Shaping a nanobody against a HicB family antitoxin

How can a binder satisfy a surface where greasy side chains, charged groups and exposed backbone lie close together? That is the problem posed by this site on a HicB family antitoxin from Burkholderiales. All structures and binding changes here are computed predictions, unconfirmed by measurement.

Target: MGDTDTPLNETKTYPIRLTGVANELLRNSYHYRGDLSDQLVNILSTLNLHQIQLHRIPKGRAAEAVPLRERPTVYTSVRLPVRLYEKVLKIGQDRNVSVNTMLNSAILEGFAKL

Starting nanobody: EVQLVESGGGLVKPGGSLRLSCAASGRTFIFPAMAWFRQAPGKEREFVSAINILGGTEYADSVKGRFTISRDNAKNSLYLQMNSLRAEDTAVYYCAARGRPASGVRESDFDYWGQGTLVTVSS

Here is the predicted structure of the unmutated complex.
Amino acid sequence: MGDTDTPLNETKTYPIRLTGVANELLRNSYHYRGDLSDQLVNILSTLNLHQIQLHRIPKGRAAEAVPLRERPTVYTSVRLPVRLYEKVLKIGQDRNVSVNTMLNSAILEGFAKL
Amino acid sequence: EVQLVESGGGLVKPGGSLRLSCAASGRTFIFPAMAWFRQAPGKEREFVSAINILGGTEYADSVKGRFTISRDNAKNSLYLQMNSLRAEDTAVYYCAARGRPASGVRESDFDYWGQGTLVTVSS
Repeated sequence: MGDTDTPLNETKTYPIRLTGVANELLRNSYHYRGDLSDQLVNILSTLNLHQIQLHRIPKGRAAEAVPLRERPTVYTSVRLPVRLYEKVLKIGQDRNVSVNTMLNSAILEGFAKL
Repeated sequence: EVQLVESGGGLVKPGGSLRLSCAASGRTFIFPAMAWFRQAPGKEREFVSAINILGGTEYADSVKGRFTISRDNAKNSLYLQMNSLRAEDTAVYYCAARGRPASGVRESDFDYWGQGTLVTVSS
């Protein structure tokens, strides 16, 4: 149940944790234009978040098999519409993953899927 | 401004091998996906192979097992190793790239194109 007092266009700045690859895709891939937050809003708005492939980091010994740049080690922030962030969070809850896993997975699906 | 320049084309006998290169210049960004397409005389340009920034690859059925795509992100370079070449591989080969969010390997999924390098497979 959402907050009925949230304005439709309200945005907030959210701390997020990106993998090195996701960070490079948002910041250093050749792209049309716009800032990092606008790119992320566009990606999140155009994908079917219920169906994207999830890129989980396994815990324990299995995490050692994941290259360092694919681990979520880049701390940054993004400005997102509150309603969009809450949608991503809710879908992540339904899929048993964190909002950061949802965000990183969406970036990979939006840029790199062949 | 981005420029893609292919090299390595030439004349080769059937069964032979050839390695194509594509250098990207004039950019400070990485390409999330790069690809090779080819166009034989009188035909439409067709997909050959693609590779993403994570090393994931896609191949047209006609080249699977014979061609290997690779990239070197540090050099902004794309490569195509072509083995067991056949007469039907004769074409102008194009390097292609995209720098925007997109998915897929259709011609329209790529925004930057080289001018092509001719590969001729002939006795």

Numbering runs sequentially along each chain. Substituted residues belong to the binder, whose binding loops are CDR1, CDR2 and CDR3, and the residues they contact belong to the target. Each step modifies the current lead, initially the starting nanobody, and is compared with it.

Q: Pro32 (CDR1) rests against target Leu25 and Phe111, and Pro101 (CDR3) against Phe111. Is Pro32→Glu + Pro101→Thr predicted to disrupt association?

A: Yes, predicted association is severely disrupted, and no reliable complex emerges. Flexible polar residues probably suit this hydrophobic patch less than rigid proline rings do.

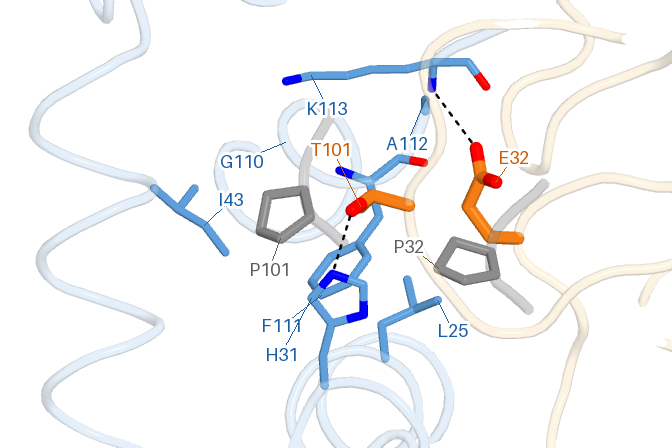
Pro32→Glu + Pro101→Thr near target Leu25 and Phe111, with old side chains gray, new ones orange and target residues blue. Only one of the repeated predictions is pictured each time, with dashes for its possible hydrogen bonds; the discussion ignores those that don't recur across predictions.

Q: In CDR3, Arg98 and Gly104 both hydrogen-bond to the backbone of target Lys113. Does Arg98→His + Gly104→Ala improve modelled recognition?

A: No, modelled recognition worsens. Both bonds disappear, and Ala104 only grazes Leu114. New contacts elsewhere apparently fail to compensate.

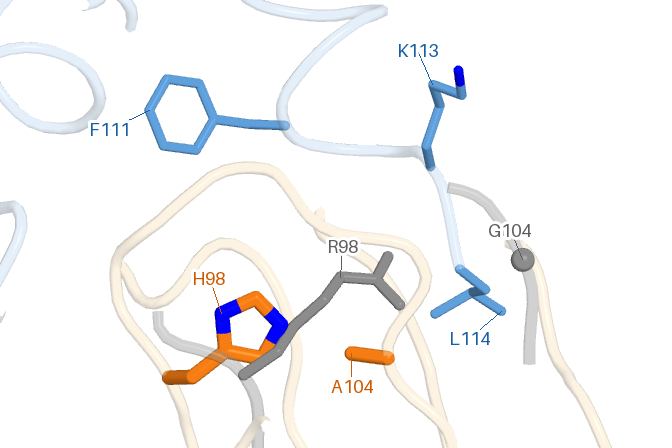
Arg98→His + Gly104→Ala near target Lys113 and Leu114.

Q: In CDR2, Asn52 hydrogen-bonds to target Ala112's backbone and contacts Ala112 and Leu114, while Gly56 grazes Leu114. Does Asn52→Ser + Gly56→Thr reduce predicted affinity?

A: No, predicted affinity rises, and both substitutions carry forward. Ser52 keeps the packing without the bond, and Thr56 settles against Leu114. Its modest extra bulk may help, though neither change is tested alone.

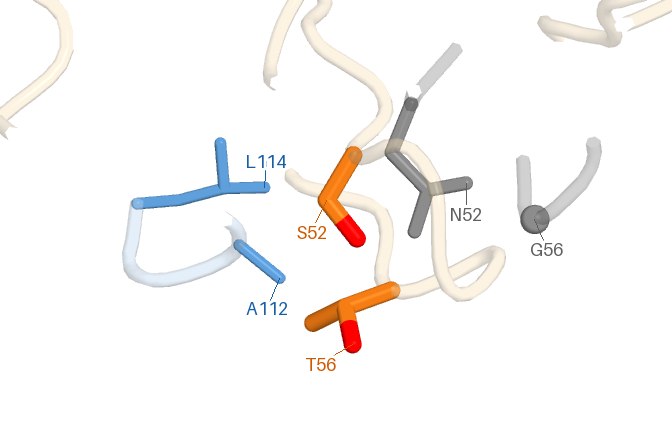
Asn52→Ser + Gly56→Thr near target Ala112 and Leu114.

Q: Ile30 (CDR1) contacts target Glu24 and Arg69, its backbone bonding to Glu24. Ile53 (CDR2) skims Val21, Leu25 and Ala112, and Arg98 bonds to Lys113. Does Ile30→Arg + Ile53→Val + Arg98→Leu compromise computed binding?

A: Yes, computed binding suffers greatly, leaving no dependable docking. Placing a positive charge near target Arg69 could contribute.

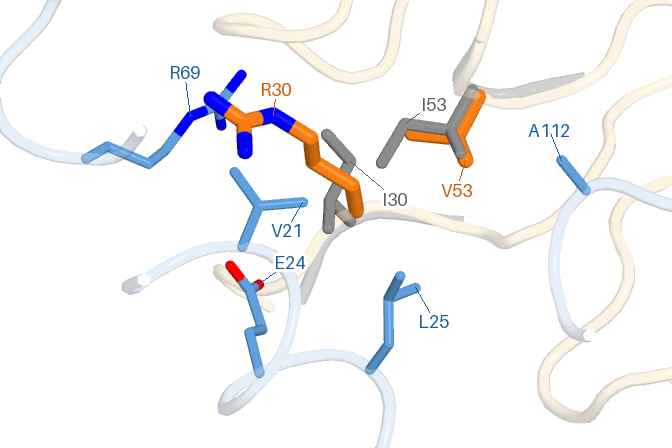
Ile30→Arg + Ile53→Val overlaid on the earlier pose, near target Glu24, Leu25 and Arg69.

Q: Ala33 (CDR1) lightly touches target Leu114, and Ser103 (CDR3) skims Lys113 and Leu114. Does Ala33→Val + Ser103→Thr loosen the predicted hold?

A: No, the predicted hold becomes firmer, and both are kept. Val33 presses against Ala112 and Leu114, Thr103 stays peripheral, and binder Tyr112 gains a hydrogen bond to target Tyr32. Added nonpolar packing is a plausible reason.

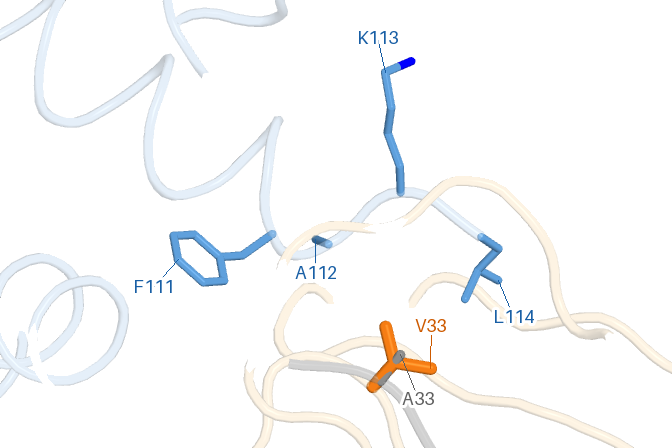
Ala33→Val near target Ala112 and Leu114.

Q: Leu54 (CDR2) nestles among target His55, Leu108 and Ala112, while Arg100 (CDR3) grazes Tyr32 and Phe111. Gain, loss or no change from Leu54→Val + Arg100→Gly?

A: A predicted loss. Val54 retains only His55, and Gly100 makes glancing contacts. Valine may be too short to reach the hydrophobic partners.

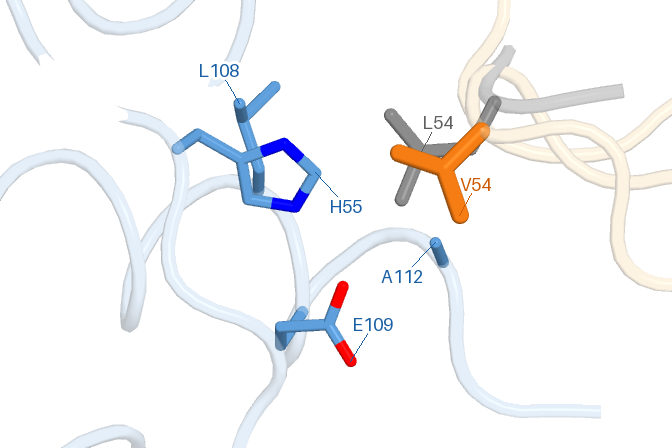
Leu54→Val near target His55, Leu108 and Ala112.

Q: Ile53 skims target Val21 and Ala112, Arg98 bonds to Lys113, and Asp111 (CDR3) grazes Tyr32. Is Ile53→Val + Arg98→Lys + Asp111→Leu expected to disrupt association?

A: Yes, predicted association is badly disrupted. Val53 stays marginal, Lys98 loses the bond, and Leu111 has no steady partner. Binder Tyr112 also loses its bond, but these contacts leave the size of the drop unexplained.

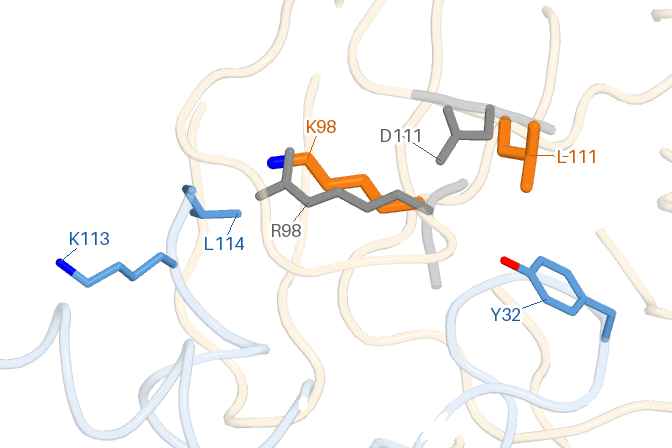
Arg98→Lys + Asp111→Leu near target Tyr32 and Lys113.

Q: Phe29 (CDR1) lies against target Asn28, Arg98 bonds to Lys113, and Pro101 meets Ile43 and Phe111. Does Phe29→Arg + Arg98→Asp + Pro101→Tyr improve modelled recognition?

A: No, modelled recognition worsens sharply, with no convincing bound arrangement. Tyrosine may not fit proline's space, though the charge changes could also matter.

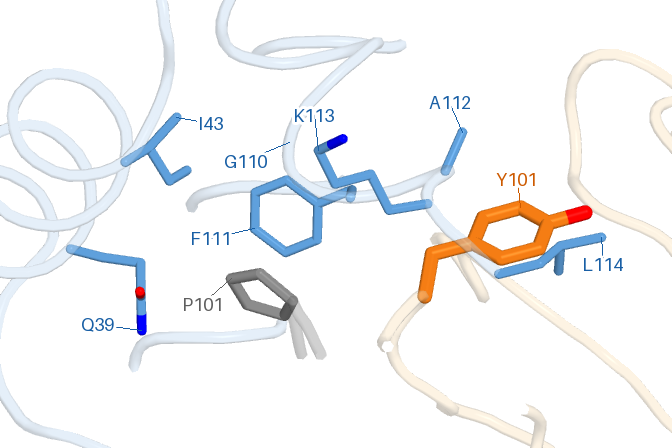
Pro101→Tyr overlaid on the earlier pose, near target Ile43 and Phe111.

Q: Phe29 contacts target Asn28, and Leu54 contacts His55, Leu108 and Ala112. Does Phe29→Gln + Leu54→Phe reduce predicted affinity?

A: Yes, predicted affinity falls steeply. Phe54 keeps leucine's partners, but Gln29 disengages, and binder Ile30, Gly104 and Tyr112 lose hydrogen bonds. This suggests a shift across the interface.

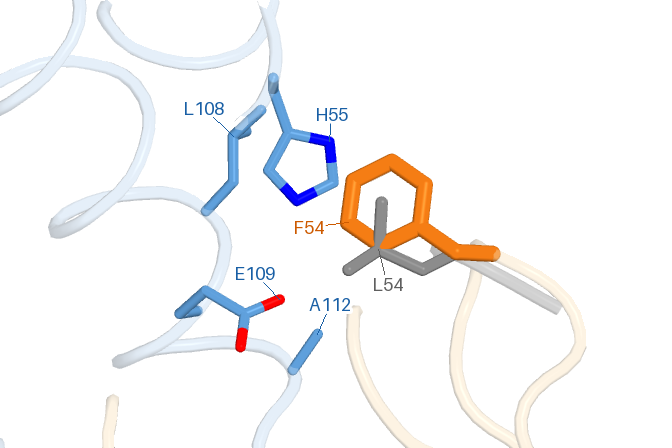
Leu54→Phe near target His55, Leu108 and Ala112.

Q: In CDR3, Gly99 brushes target Asn28, Ser29, Tyr32 and Phe111, and Thr103 skims Lys113 and Leu114. Does Gly99→Asn + Thr103→Gly compromise computed binding?

A: No, computed binding roughly matches that of the current lead, which stays. Asn99 hydrogen-bonds to Asn28's backbone and meets Ser29 and Tyr30, while Gly103 grazes Leu114. Bonds lost by binder Gly104 and Tyr112 may offset the gains.

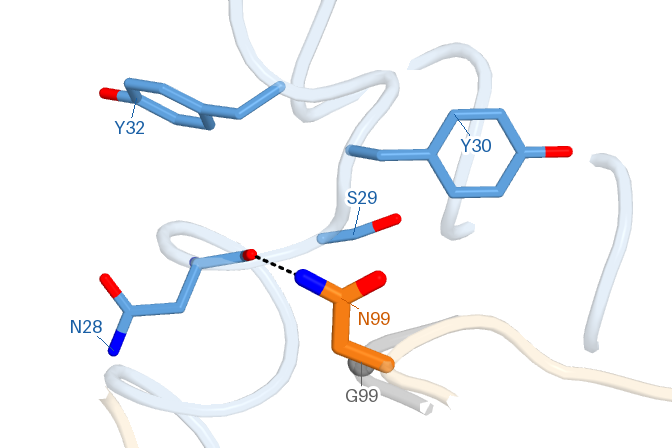
Gly99→Asn near target Asn28, Ser29 and Tyr30.

Q: Val33 contacts target Ala112 and Leu114, Ser52 contacts Ala112, and Gly99 brushes the Asn28 region. Does Val33→Arg + Ser52→Phe + Gly99→Met loosen the predicted hold?

A: Yes, the predicted hold is far weaker, and the binder cannot be placed reliably. Three larger side chains probably overcrowd the interface.

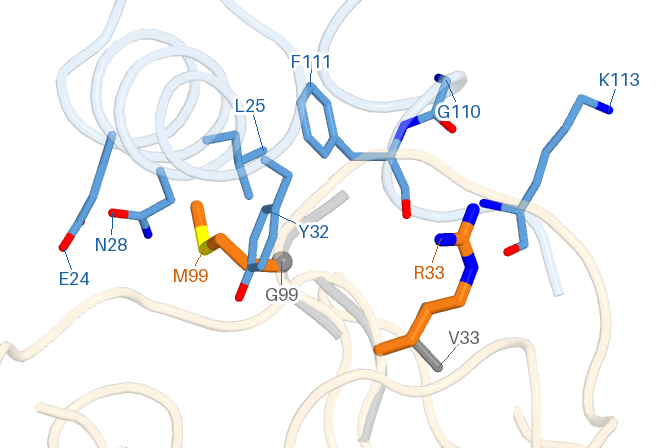
Val33→Arg + Gly99→Met overlaid on the earlier pose, near target Asn28 and Phe111.

Q: Leu54 sits against target His55, Leu108 and Ala112, and Arg98 bonds to Lys113. Gain, loss or no change from Leu54→Phe + Arg98→Leu?

A: A large predicted loss, with no trustworthy complex. The ring may fit poorly at binder position 54, while leucine at 98 removes a hydrogen-bond donor without supplying another.

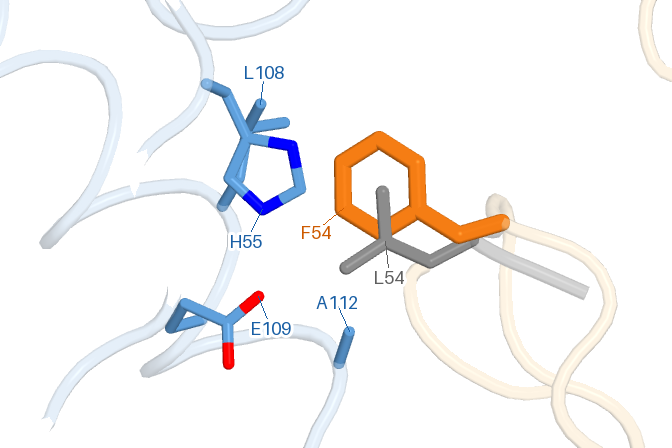
Leu54→Phe overlaid on the earlier pose, near target His55 and Leu108.

Q: Thr28 (CDR1) grazes target Glu24, Phe29 meets Asn28, and Leu54 meets His55, Leu108 and Ala112. Is Thr28→Tyr + Phe29→Ser + Leu54→His predicted to disrupt association?

A: Yes, predicted association is strongly disrupted. Tyr28 reaches Asn28 and Ser29 bonds to Glu24, but binder Ile30 loses its Glu24 bond and His54 keeps only His55. Lost hydrophobic packing likely contributes.

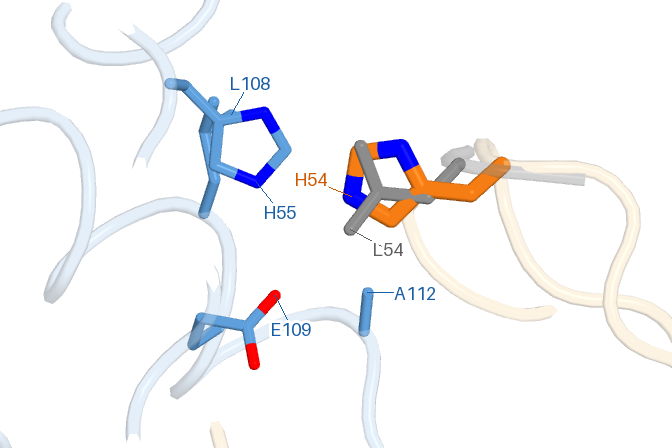
Leu54→His near target His55, Leu108 and Ala112.

Q: Ala50 (CDR2) just reaches target Leu114, and Pro101 rests against Ile43 and Phe111. Does Ala50→Tyr + Pro101→His improve modelled recognition?

A: No, modelled recognition is much worse, and no credible docking remains. The aromatic rings may crowd the site, or CDR3 may need proline's rigidity.

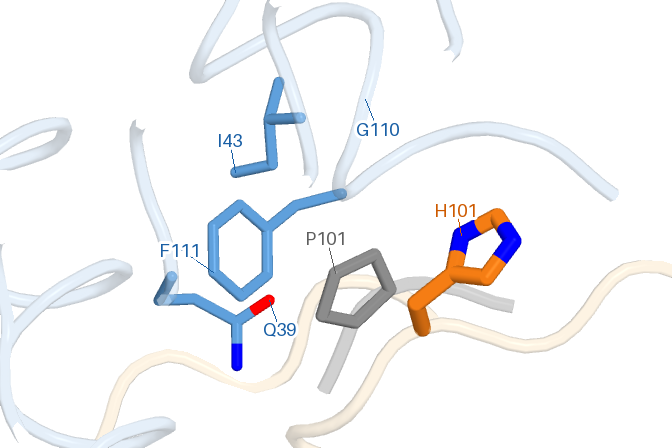
Pro101→His overlaid on the earlier pose, near target Ile43 and Phe111.

Q: In CDR3, Arg98 bonds to target Lys113, Gly99 brushes the Asn28 region, and Ala102 skims Gly110 and Lys113. Does Arg98→Lys + Gly99→Asn + Ala102→Glu reduce predicted affinity?

A: No, predicted affinity rises, and all three carry forward. Lys98 has no steady contact, but Asn99 hydrogen-bonds with Asn28, Ser29 and Tyr30, and Glu102 with His31. This polar network plausibly outweighs the lost arginine bond.

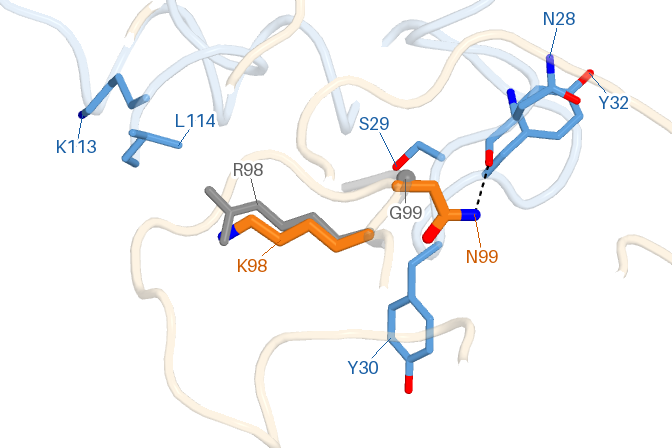
Arg98→Lys + Gly99→Asn near target Asn28, Tyr30 and Lys113.

Q: Thr57 (CDR2) grazes target Leu114. In CDR3, Asp109 has no steady partner and Asp111 skims Tyr30. Does Thr57→Tyr + Asp109→Tyr + Asp111→Leu compromise computed binding?

A: No, computed binding improves, making this the current lead. The new residues touch as little as the old, so the effect may be indirect: binder Pro101 now meets His31, and binder Thr103 hydrogen-bonds to Lys113.

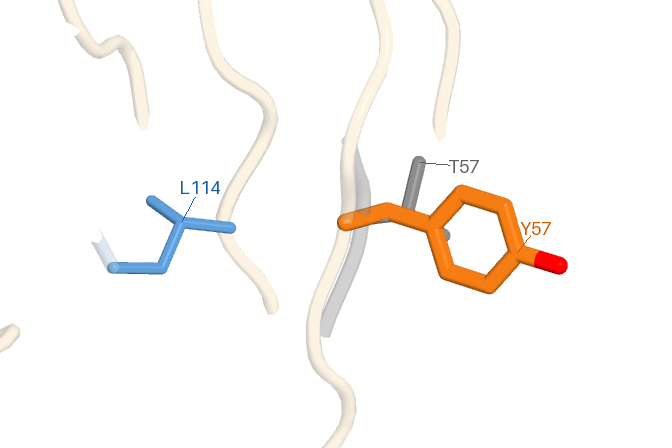
Thr57→Tyr near target Leu114.

Q: Thr56 now only grazes target Ala112 and Leu114, and Arg100 lies against Tyr30. Does Thr56→Ile + Arg100→Tyr loosen the predicted hold?

A: Yes, the predicted hold is greatly reduced. Ile56 engages Ala112 and Leu114, and Tyr100 engages Tyr30 and His31, but binder Pro101 and Thr103 lose packing against His31 and Lys113, respectively. The new contacts may displace better ones.

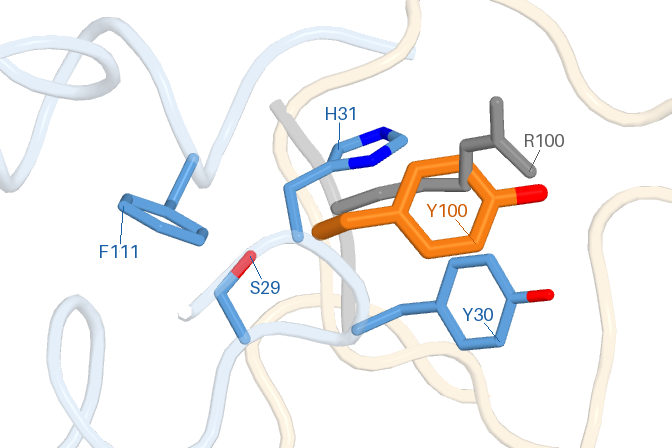
Arg100→Tyr near target Tyr30 and His31.

Q: Phe29 contacts target Asn28, Thr103 touches and hydrogen-bonds to Lys113, and Leu111 skims Tyr30. Gain, loss or no change from Phe29→Tyr + Thr103→Val + Leu111→Ile?

A: A predicted loss. Tyr29 keeps Asn28 and Ile111 disengages. Val103 still meets Lys113 but has no hydroxyl to bond with, and binder Ile30 and Asn99 each lose a backbone bond. The thinner polar network probably matters.

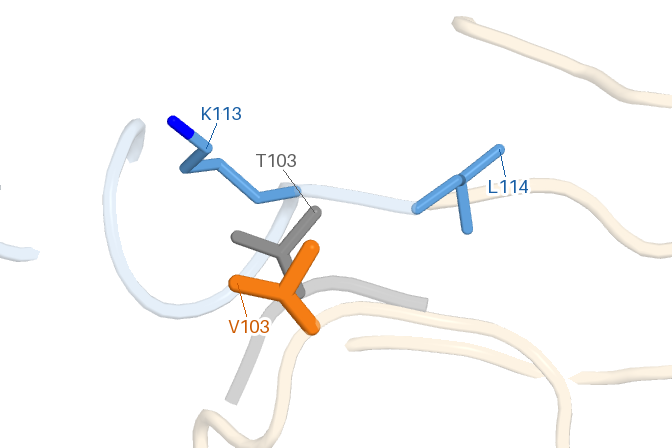
Thr103→Val near target Lys113 and Leu114.

The best design comes from step 16 and is predicted to bind far better than the start. It carries Ala33→Val + Asn52→Ser + Gly56→Thr + Thr57→Tyr + Arg98→Lys + Gly99→Asn + Ala102→Glu + Ser103→Thr + Asp109→Tyr + Asp111→Leu.

Final nanobody: EVQLVESGGGLVKPGGSLRLSCAASGRTFIFPVMAWFRQAPGKEREFVSAISILGTYEYADSVKGRFTISRDNAKNSLYLQMNSLRAEDTAVYYCAAKNRPETGVRESYFLYWGQGTLVTVSS

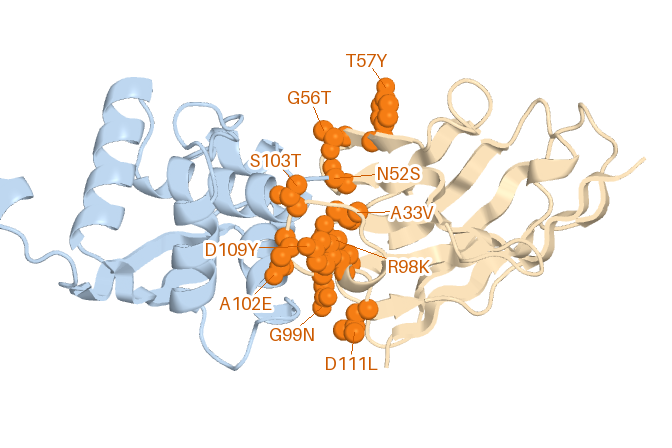
The final complex, with the target pale blue, the binder pale orange and side chains differing from the start as orange spheres.

The predictions favor compact nonpolar side chains on the target's hydrophobic surface: binder Pro32 and Pro101 around target Phe111, Val33 against Leu114, and Leu54 reaching Leu108 and Ala112, with a small Ser52 also against Ala112. Around these they favor binder Phe29 against target Asn28 and a rim of hydrogen bonds, from Asn99 to Asn28 and Tyr30, Glu102 to His31, Thr103 to Lys113, and the Ile30 and Gly104 backbones to Glu24 and Leu114, respectively.

Because the substitutions come in groups, individual roles remain inferences. Binder Lys98 and Leu111, for instance, appear in both improved and much poorer designs. With that caution, the predictions disfavor replacing either interface proline, Phe29 or Leu54, crowding small positions with bulky side chains, and giving up hydrogen bonds without a compensating contact.